# Mutating a minibinder against a Sphingomonas oxidoreductase

The target is an NAD(P)H-dependent oxidoreductase from an unclassified Sphingomonas, possibly a single domain of the enzyme. Its binding site is an exposed β-strand flanked by helices and loops.

Target sequence: MFAAEAKIRTLVVLAHPEKRSFCAELARRAAALLHSVGEVRIIDLYEEAFDPVIRPAHFPQRASSERFEPMVEQGRQSATGAVTPDIADHQAALQWCDRLVLVFPLWWWSMPAILKGWIDRVFSTDFAYGSQDLSGRIAMLCATAETKAERFAAIDGNNPLHHIERGILKFCGFEVARSFVAANIYSASDADRHKLLANFEGLVSQQLAPKTADREST

Starting 87-residue binder: SLTYEDLKDSKNSIALGDGTILAYFKDNKLYSVKEGEEPTELKLKTLKDTPVDDDGELSLTKVIDGDKTYVPVYDEDDNYAAFEVLD

Predicted complex (target, then binder):
């Protein structure tokens, strides 16, 4: 049974300030499930106190002293290998992974600032797009929401996860898995939460386990 | 007719419940299939039904709210459909 199974390396990125949140529980469950098929690393952005803001100080040897152009400076650091140590570690984790799982609360119909800042700083020019990209990997969005599902599903064709899927992940070369949303979570009973976790784990298994084609390639 | 094995790696399918049942999207409908069984059209409540082009890559989302399951679907041109799955 275990012969020919590919090892899957999974990076889980959690962006929630409360360790006991349902968001944090989703991250732990995805990690536990995927550990059965390979190595798993968890980055907890709040626990790391990740600095989400691009600053000129991050580019001490700038390509131009006259005008700070963040994407030009990112491209130079990518090309010369002069990426700051904090970003280099996160970029190495992205290169290492076969699967990326982003777990976050849907705040203002988007990612929390710390996760968006992680994208801004880590998905840099000529690393995540341009002369290089992140192709060969599958990414999955896992969000929690306070709002009821009908509002999420019925917003005039404007799914807030869709712009993240297409504008960030697909643009950077990921294959994009089906997303998961736990809606109306503050009103969920204990029974609702158990059913929700079973649904989540079923989707994670479907989306992120080794694909039949990967196991049979010769 | 599509089988469970045909669909488990398909971009147009999505696991329901604990993953023993797959739903797949075709012609603005969802069908369910369980291993060893024939597909059955799911009973749905339609929230939005702009026609969706299922020949291309779809964006499917599983949205859970209590005991209710919703499946919003986008195609590559941002056409949008959304359904509540009824038991």
């Amino acid at each position: 049974m275990f012969a020919a199974e590919a090892k899957i390396r999974t990076l889980v990125v959690l962006a929630h300030p409360e360790k006991r949140s349902f968001c944090a529980e989703l991250a732990r469950r995805a990690a536990a499930l995927l550990h059965s098929v390979g190595e798993v690393r968890i980055i907890d952005l709040y626990e790391e106190a990740f600095d989400p803001v691009i600053r000129p100080a991050h580019f001490p040897q700038r390509a131009s002293s006259e005008r700070f152009e963040p994407m030009v400076e990112q491209g130079r650091q990518s090309a010369t290998g002069a990426v700051t140590p904090d970003i280099a570690d996160h970029q190495a984790a992205l290169q290492w992974c076969d699967r990326l799982v982003l777990v976050f609360p849907l705040w203002w119909w988007s990612m929390p600032a710390i996760l968006k800042g992680w994208i801004d700083r880590v998905f840099s020019t000529d690393f995540a797009y341009g002369s290089q990209d992140l192709s060969g990997r599958i990414a999955m969005l896992c969000a929690t929401a306070e709002t009821k599902a009908e509002r999420f599903a019925a917003i005039d064709g404007n799914n807030p996860l869709h712009h993240i899927e297409r504008g960030i992940l697909k643009f950077c070369g990921f294959e994009v898995a089906r997303s998961f949303v736990a809606a109306n979570i503050y009103s969920a009973s204990d029974a609702d939460r158990h059913k929700l976790l079973a649904n989540f784990e079923g989707l994670v298994s479907q989306q992120l386990a080794p694909k039949t084609a990967d196991r049979e390639s010769t | 007719s599509l089988t469970y094995e045909d669909l488990k790696d398909s971009k147009n399918s999505i696991a329901l419940g604990d993953g023993t049942i797959l739903a797949y999207f075709k012609d603005n409908k969802l069908y369910s299939v369980k291993e060893g069984e024939e597909p059955t059209e799911l009973k749905l409540k339609t929230l939005k039904d702009t026609p969706v082009d299922d020949d291309g890559e779809l964006s499917l989302t599983k949205v859970i709210d209590g005991d209710k399951t919703y499946v919003p679907v986008y195609d590559e041109d941002d056409n949008y459909a959304a359904f509540e799955v009824l038991d």

Binder residues 60 to 64, in strand 5, pair with the target strand through backbone hydrogen bonds to Ser179, Val181 and Ala183. Their side chains meet target Phe180, Leu196 and Leu203 on one face, and Ala149 and Phe152 on the other. All structures and outcomes here are computed predictions, untested by experiment.

## Trial 1: I14V, G17S, T61K and Y70I

Binder Ile14 rests against target Arg178 and Leu203, Gly17 hydrogen-bonds through its backbone to Asn199, and Thr61 touches Ser179. Binder Tyr70 covers target Ala149 and hydrogen-bonds to Glu150.

Predicted affinity decreases sharply, and the binder has no reliable placement. Losing the tyrosine's ring and hydroxyl may contribute, but the four effects cannot be separated.

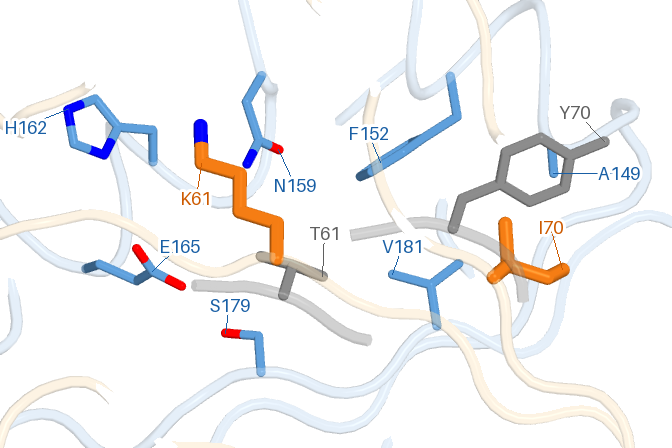
T61K and Y70I, overlaid on the earlier pose, with old side chains gray, new ones orange and target residues, including Ala149 and Ser179, blue. These views use one predicted model apiece and draw its polar contacts as dashes; the text follows the consensus of the predictions, so the two can differ.

## Trial 2: K11G, L60F, K62I and I64A

Binder Lys11 and Leu60 contact target Arg178. On the binder's pairing strand, Lys62 lies along target Phe180 and Leu203 and hydrogen-bonds to Asn199, while Ile64 meets Phe180, Leu196 and Asn199.

The result is a large decrease in predicted affinity, with an uncertain pose. Changing three side chains on this strand plausibly disrupts its fit.

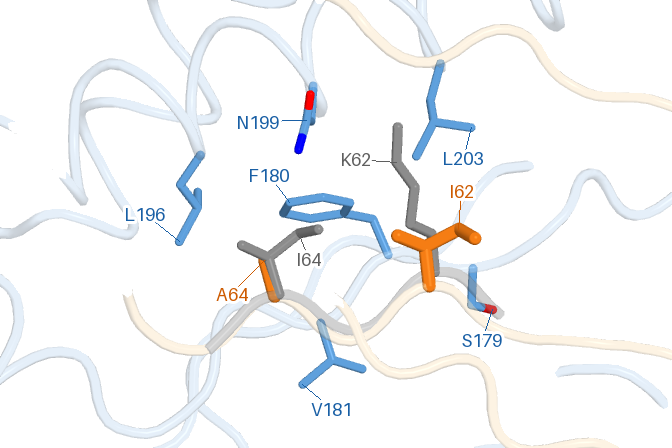
K62I and I64A beside target Phe180, Leu196 and Leu203.

## Trial 3: D9N and I64V

Asp9, in the binder's first helix, touches target Lys211 and gives up its charge. Binder Ile64, against target Phe180 and Leu196, is shortened by one carbon.

Predicted affinity falls steeply. No dependable pose emerges, and the original contacts do not explain why such small changes cost so much.

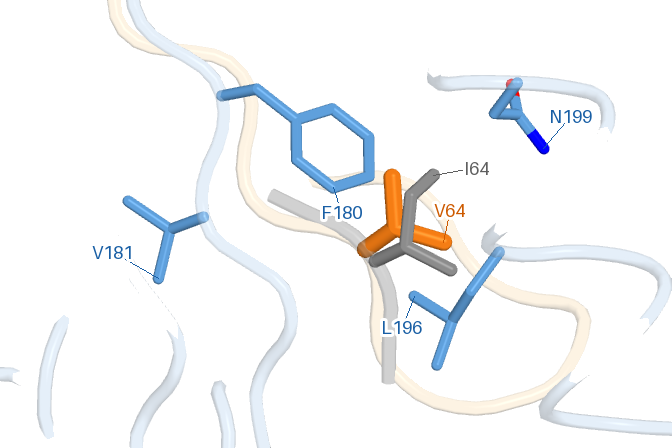
I64V near target Phe180, Leu196 and Asn199.

## Trial 4: L16E and V63T

Binder Leu16, in strand 1, grazes target Asn199, while binder Val63 sits among target Ala149, Phe152 and Val181.

This pair greatly decreases predicted affinity and leaves the complex unresolved. Threonine has valine's shape but brings a hydroxyl into nonpolar surroundings, a possible penalty alongside the new charge at position 16.

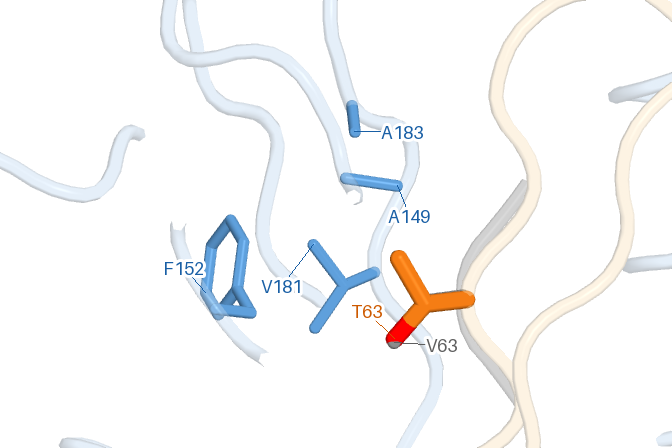
V63T among target Ala149, Phe152 and Val181.

## Trial 5: K8L, D9L, I14N and K62L

Binder Lys8 lies near the similarly charged target Arg215, and Asp9 meets target Lys211. Binder Ile14 and Lys62 both contact target Leu203.

Predicted affinity drops far below that of the starting design. With no trustworthy pose, no single mutation can be blamed, though asparagine at position 14 may weaken a hydrophobic contact.

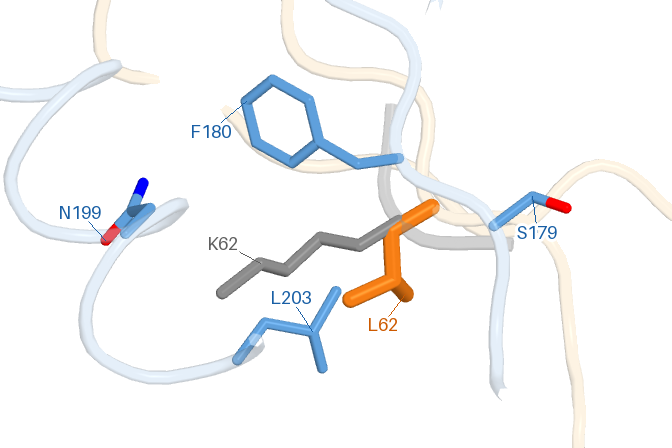
K62L beside target Phe180, Asn199 and Leu203.

## Trial 6: E57K and D75M

Glu57, in a binder loop, forms a salt bridge with target Lys170. Binder Asp75, in strand 6, has no lasting target contact.

A large decrease in predicted affinity follows, and the binder's position becomes uncertain. Charge reversal probably turns attraction into repulsion, although D75M may also matter.

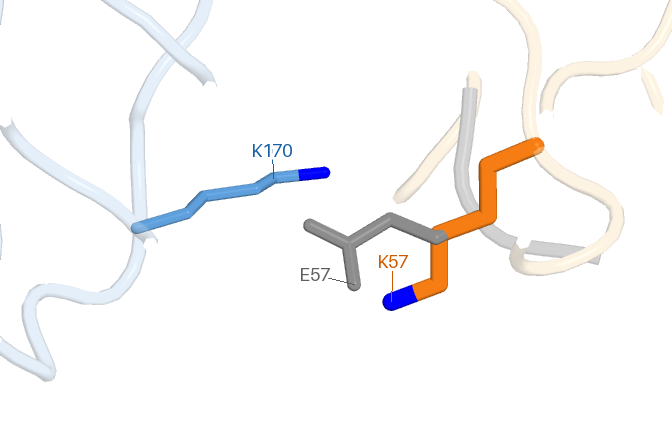
E57K with target Lys170.

## Trial 7: G66S and Y74R

The binder's loop residue Gly66 brushes target Asp192 and Lys195. Its Tyr74, in strand 6, lies against target Asn159 and His162 and hydrogen-bonds to the Asn159 backbone.

Predicted affinity decreases greatly, with no credible pose. Arginine may be a poor substitute for the ring, or the loop may need glycine's flexibility.

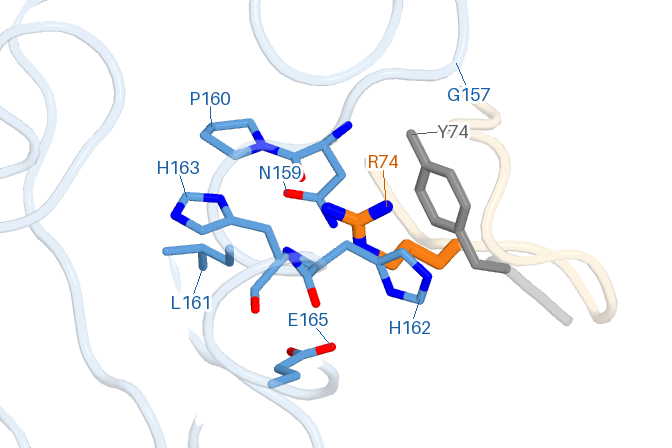
Y74R, overlaid on the earlier pose, near target Asn159, His162 and Glu165.

## Trial 8: I14M and Y80H

Binder Ile14 contacts target Arg178 and Leu203. Tyr80, in binder strand 7, touches target Gly157 and hydrogen-bonds to the Ala153 backbone.

Together these mutations cut predicted affinity sharply. The new contacts are uncertain, but histidine may be too short to reproduce the tyrosine's hydrogen bond.

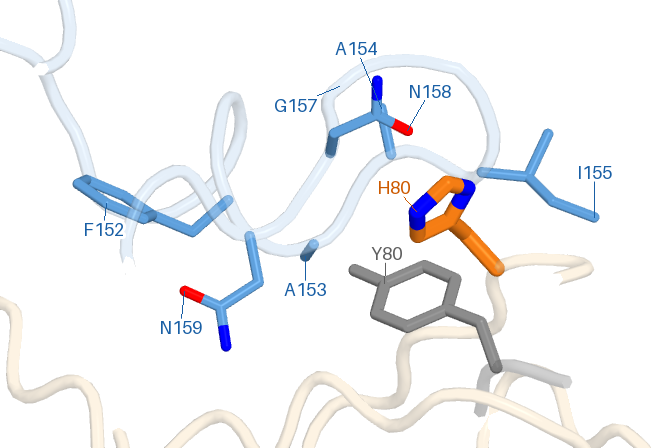
Y80H near target Ala153, Gly157 and Asn159.

## Trial 9: S59R and I64T

Binder Ser59 hydrogen-bonds to target Glu165, and Ile64, further along strand 5, covers target Phe180 and Leu196.

Predicted affinity is much lower, and no pose can be trusted. A polar threonine may suit this hydrophobic patch poorly, and arginine may crowd the space around position 59.

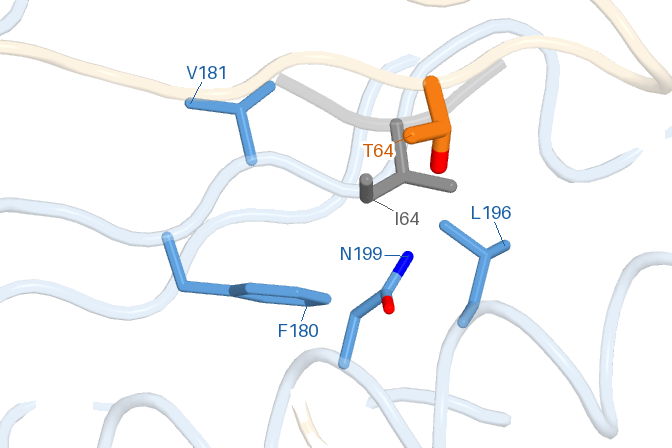
I64T beside target Phe180 and Leu196.

## Trial 10: D9Q, E57Y, K62E and E76D

Binder Asp9 and Glu57 meet target Lys211 and Lys170, respectively. Binder Lys62 spans target Phe180, Asn199 and Leu203, while Glu76, in a binder loop, just reaches Arg166.

The variant shows a steep decrease in predicted affinity and no settled pose. The removed salt bridge and a carboxylate near hydrophobic residues are plausible causes. The starting sequence remains the best design so far.

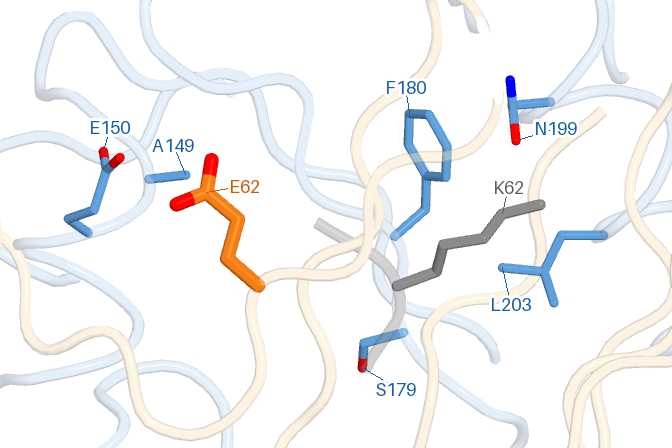
K62E, overlaid on the earlier pose, near target Phe180, Asn199 and Leu203.

## Trial 11: D9N, K62L, I64V and P72S

Binder Asp9 touches target Lys211, while Lys62 and Ile64 share target Phe180 and Asn199. Pro72, in binder strand 6, rests on target Ala153.

Predicted affinity increases, and all four mutations are carried forward into the best design so far. Leu62 contacts target Phe180 and Leu203, Val64 contacts Phe180 and Leu196, and both preserve the strand pairing. Ser72 hydrogen-bonds to target Asn159, while Asn9 has no stable partner. Elsewhere, binder Asp78 and Tyr80 gain packing against target His162 and Asn159, respectively, and binder Ser10, Leu22 and Ser59 lose contacts.

Leucine plausibly suits the hydrophobic patch, yet K62L accompanies a decrease in trial 5, as do D9N and I64V in trial 3. Comparison with trial 3 shows that K62L, P72S or both make the difference in this background.

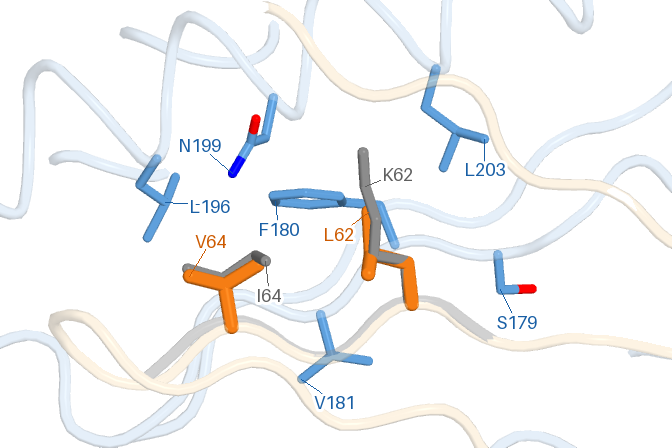
K62L and I64V with target Phe180, Leu196 and Leu203.

## Trial 12: A15P and L62I

The backbone of binder Ala15, in strand 1, hydrogen-bonds to target Leu203 and Gln206. Binder Leu62 lies against target Phe180 and Leu203.

Relative to the trial 11 design, predicted affinity decreases. Pro15 touches target Gly202, Leu203 and Gln206 without those hydrogen bonds, consistent with proline's missing amide hydrogen. Ile62 keeps the pairing but loses Phe180, and binder Ile14 and Asp78 also lose packing. Either mutation could be responsible.

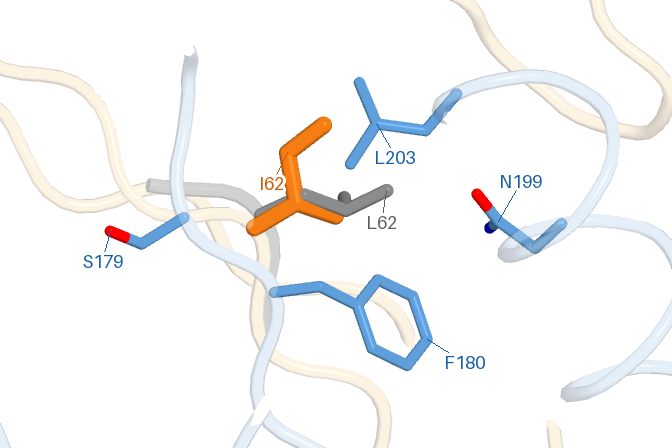
L62I near target Phe180, Asn199 and Leu203.

## Trial 13: L62I and Y80L

Binder Leu62 contacts target Phe180 and Leu203, while Tyr80 touches target Asn159 and hydrogen-bonds to the Ala153 backbone.

Here predicted affinity decreases sharply. Ile62 again misses Phe180, and Leu80 touches Ala153 without a hydrogen bond. Binder Ile14, Ala15 and Lys45 also lose interactions. The repeated loss of Phe180 suggests that β-branching fits position 62 poorly, although L62I is never tested alone.

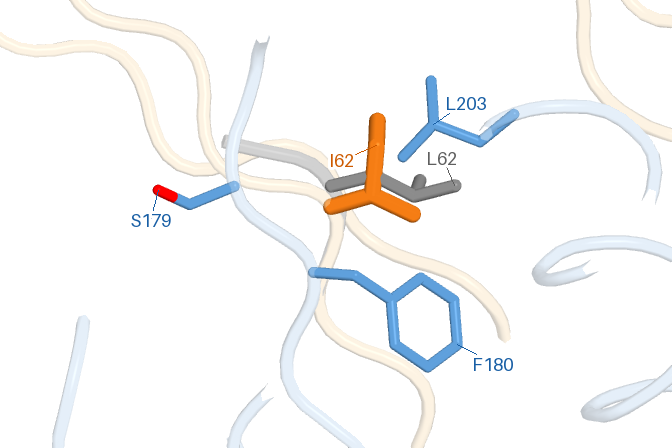
L62I beside target Ser179, Phe180 and Leu203.

## Trial 14: K11Y and E76D

Binder loop residues Lys11 and Glu76 hydrogen-bond through their backbones to target Arg178 and Arg166, respectively.

Predicted affinity is essentially unchanged, and neither mutation is kept. Tyr11 trades its hydrogen bond for contact with target Glu175, perhaps an even exchange. Asp76 retains the backbone bond to Arg166.

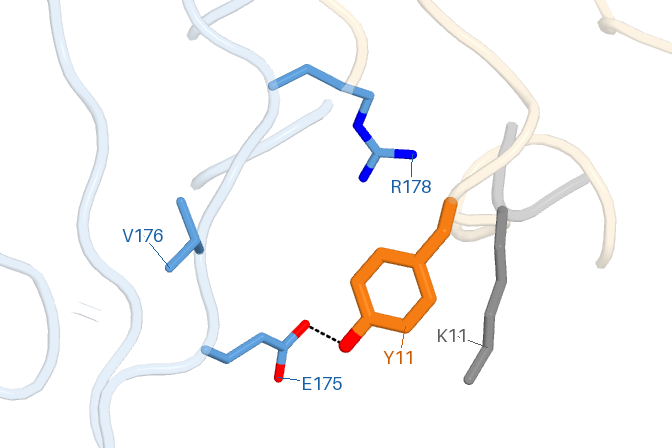
K11Y near target Glu175, Val176 and Arg178.

## Trial 15: T69I and V85I

Neither Thr69, in binder strand 6, nor Val85, in strand 7, contacts the target consistently.

Predicted affinity increases over the trial 11 design, and both mutations are kept. Ile69 only skims target Asn199, and Ile85 still has no regular partner. An unfavorable approach of binder Glu84 to target Glu150 disappears. Direct contacts explain little, but isoleucine may stabilize the binder's own sheet.

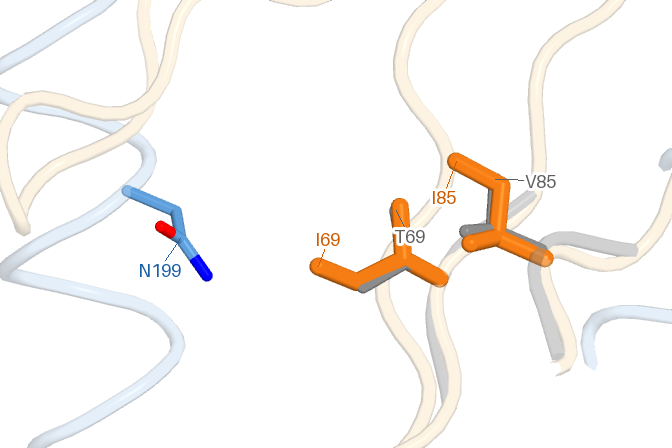
T69I and V85I with target Asn199.

## The resulting design

The best design overall comes from trial 15 and carries D9N, K62L, I64V, T69I, P72S and V85I. Its predicted affinity is far above that of the starting design, and its interface is modelled with confidence.

Final sequence: SLTYEDLKNSKNSIALGDGTILAYFKDNKLYSVKEGEEPTELKLKTLKDTPVDDDGELSLTLVVDGDKIYVSVYDEDDNYAAFEILD

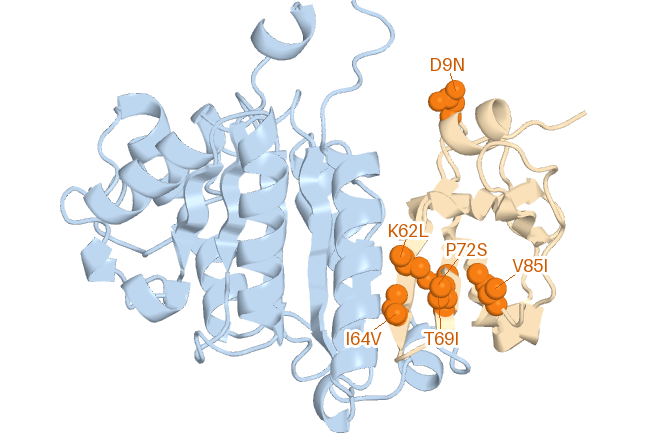
The final complex, with the target pale blue, the binder pale orange and the mutated side chains as orange spheres.

## What this target wants from a binder

The predictions favor a binder strand that pairs with target Ser179, Val181 and Ala183 and carries nonpolar side chains on both faces. Binder Leu62 and Val64 cover target Phe180, Leu196 and Leu203, while Val63 faces target Ala149 and Phe152. Binder Asp65 ends the strand with hydrogen bonds to target Ala149 and Asn184.

Around this core, the favored design keeps tyrosines at positions 70, 74 and 80, against target Glu150, His162 and Asn159, respectively. Its acidic Glu57 and Asp78 form salt bridges with target Lys170 and Arg166, and its Lys45 pairs with target Glu150. Position 15 supplies backbone hydrogen bonds to target Leu203 and Gln206.

The predictions disfavor variants with threonine at binder position 63 or 64, isoleucine or glutamate at 62, proline at 15, no acid at 57, or replacements for those tyrosines. Because every trial combines mutations, these preferences are inferences, and each mutation must be judged together with its neighbors.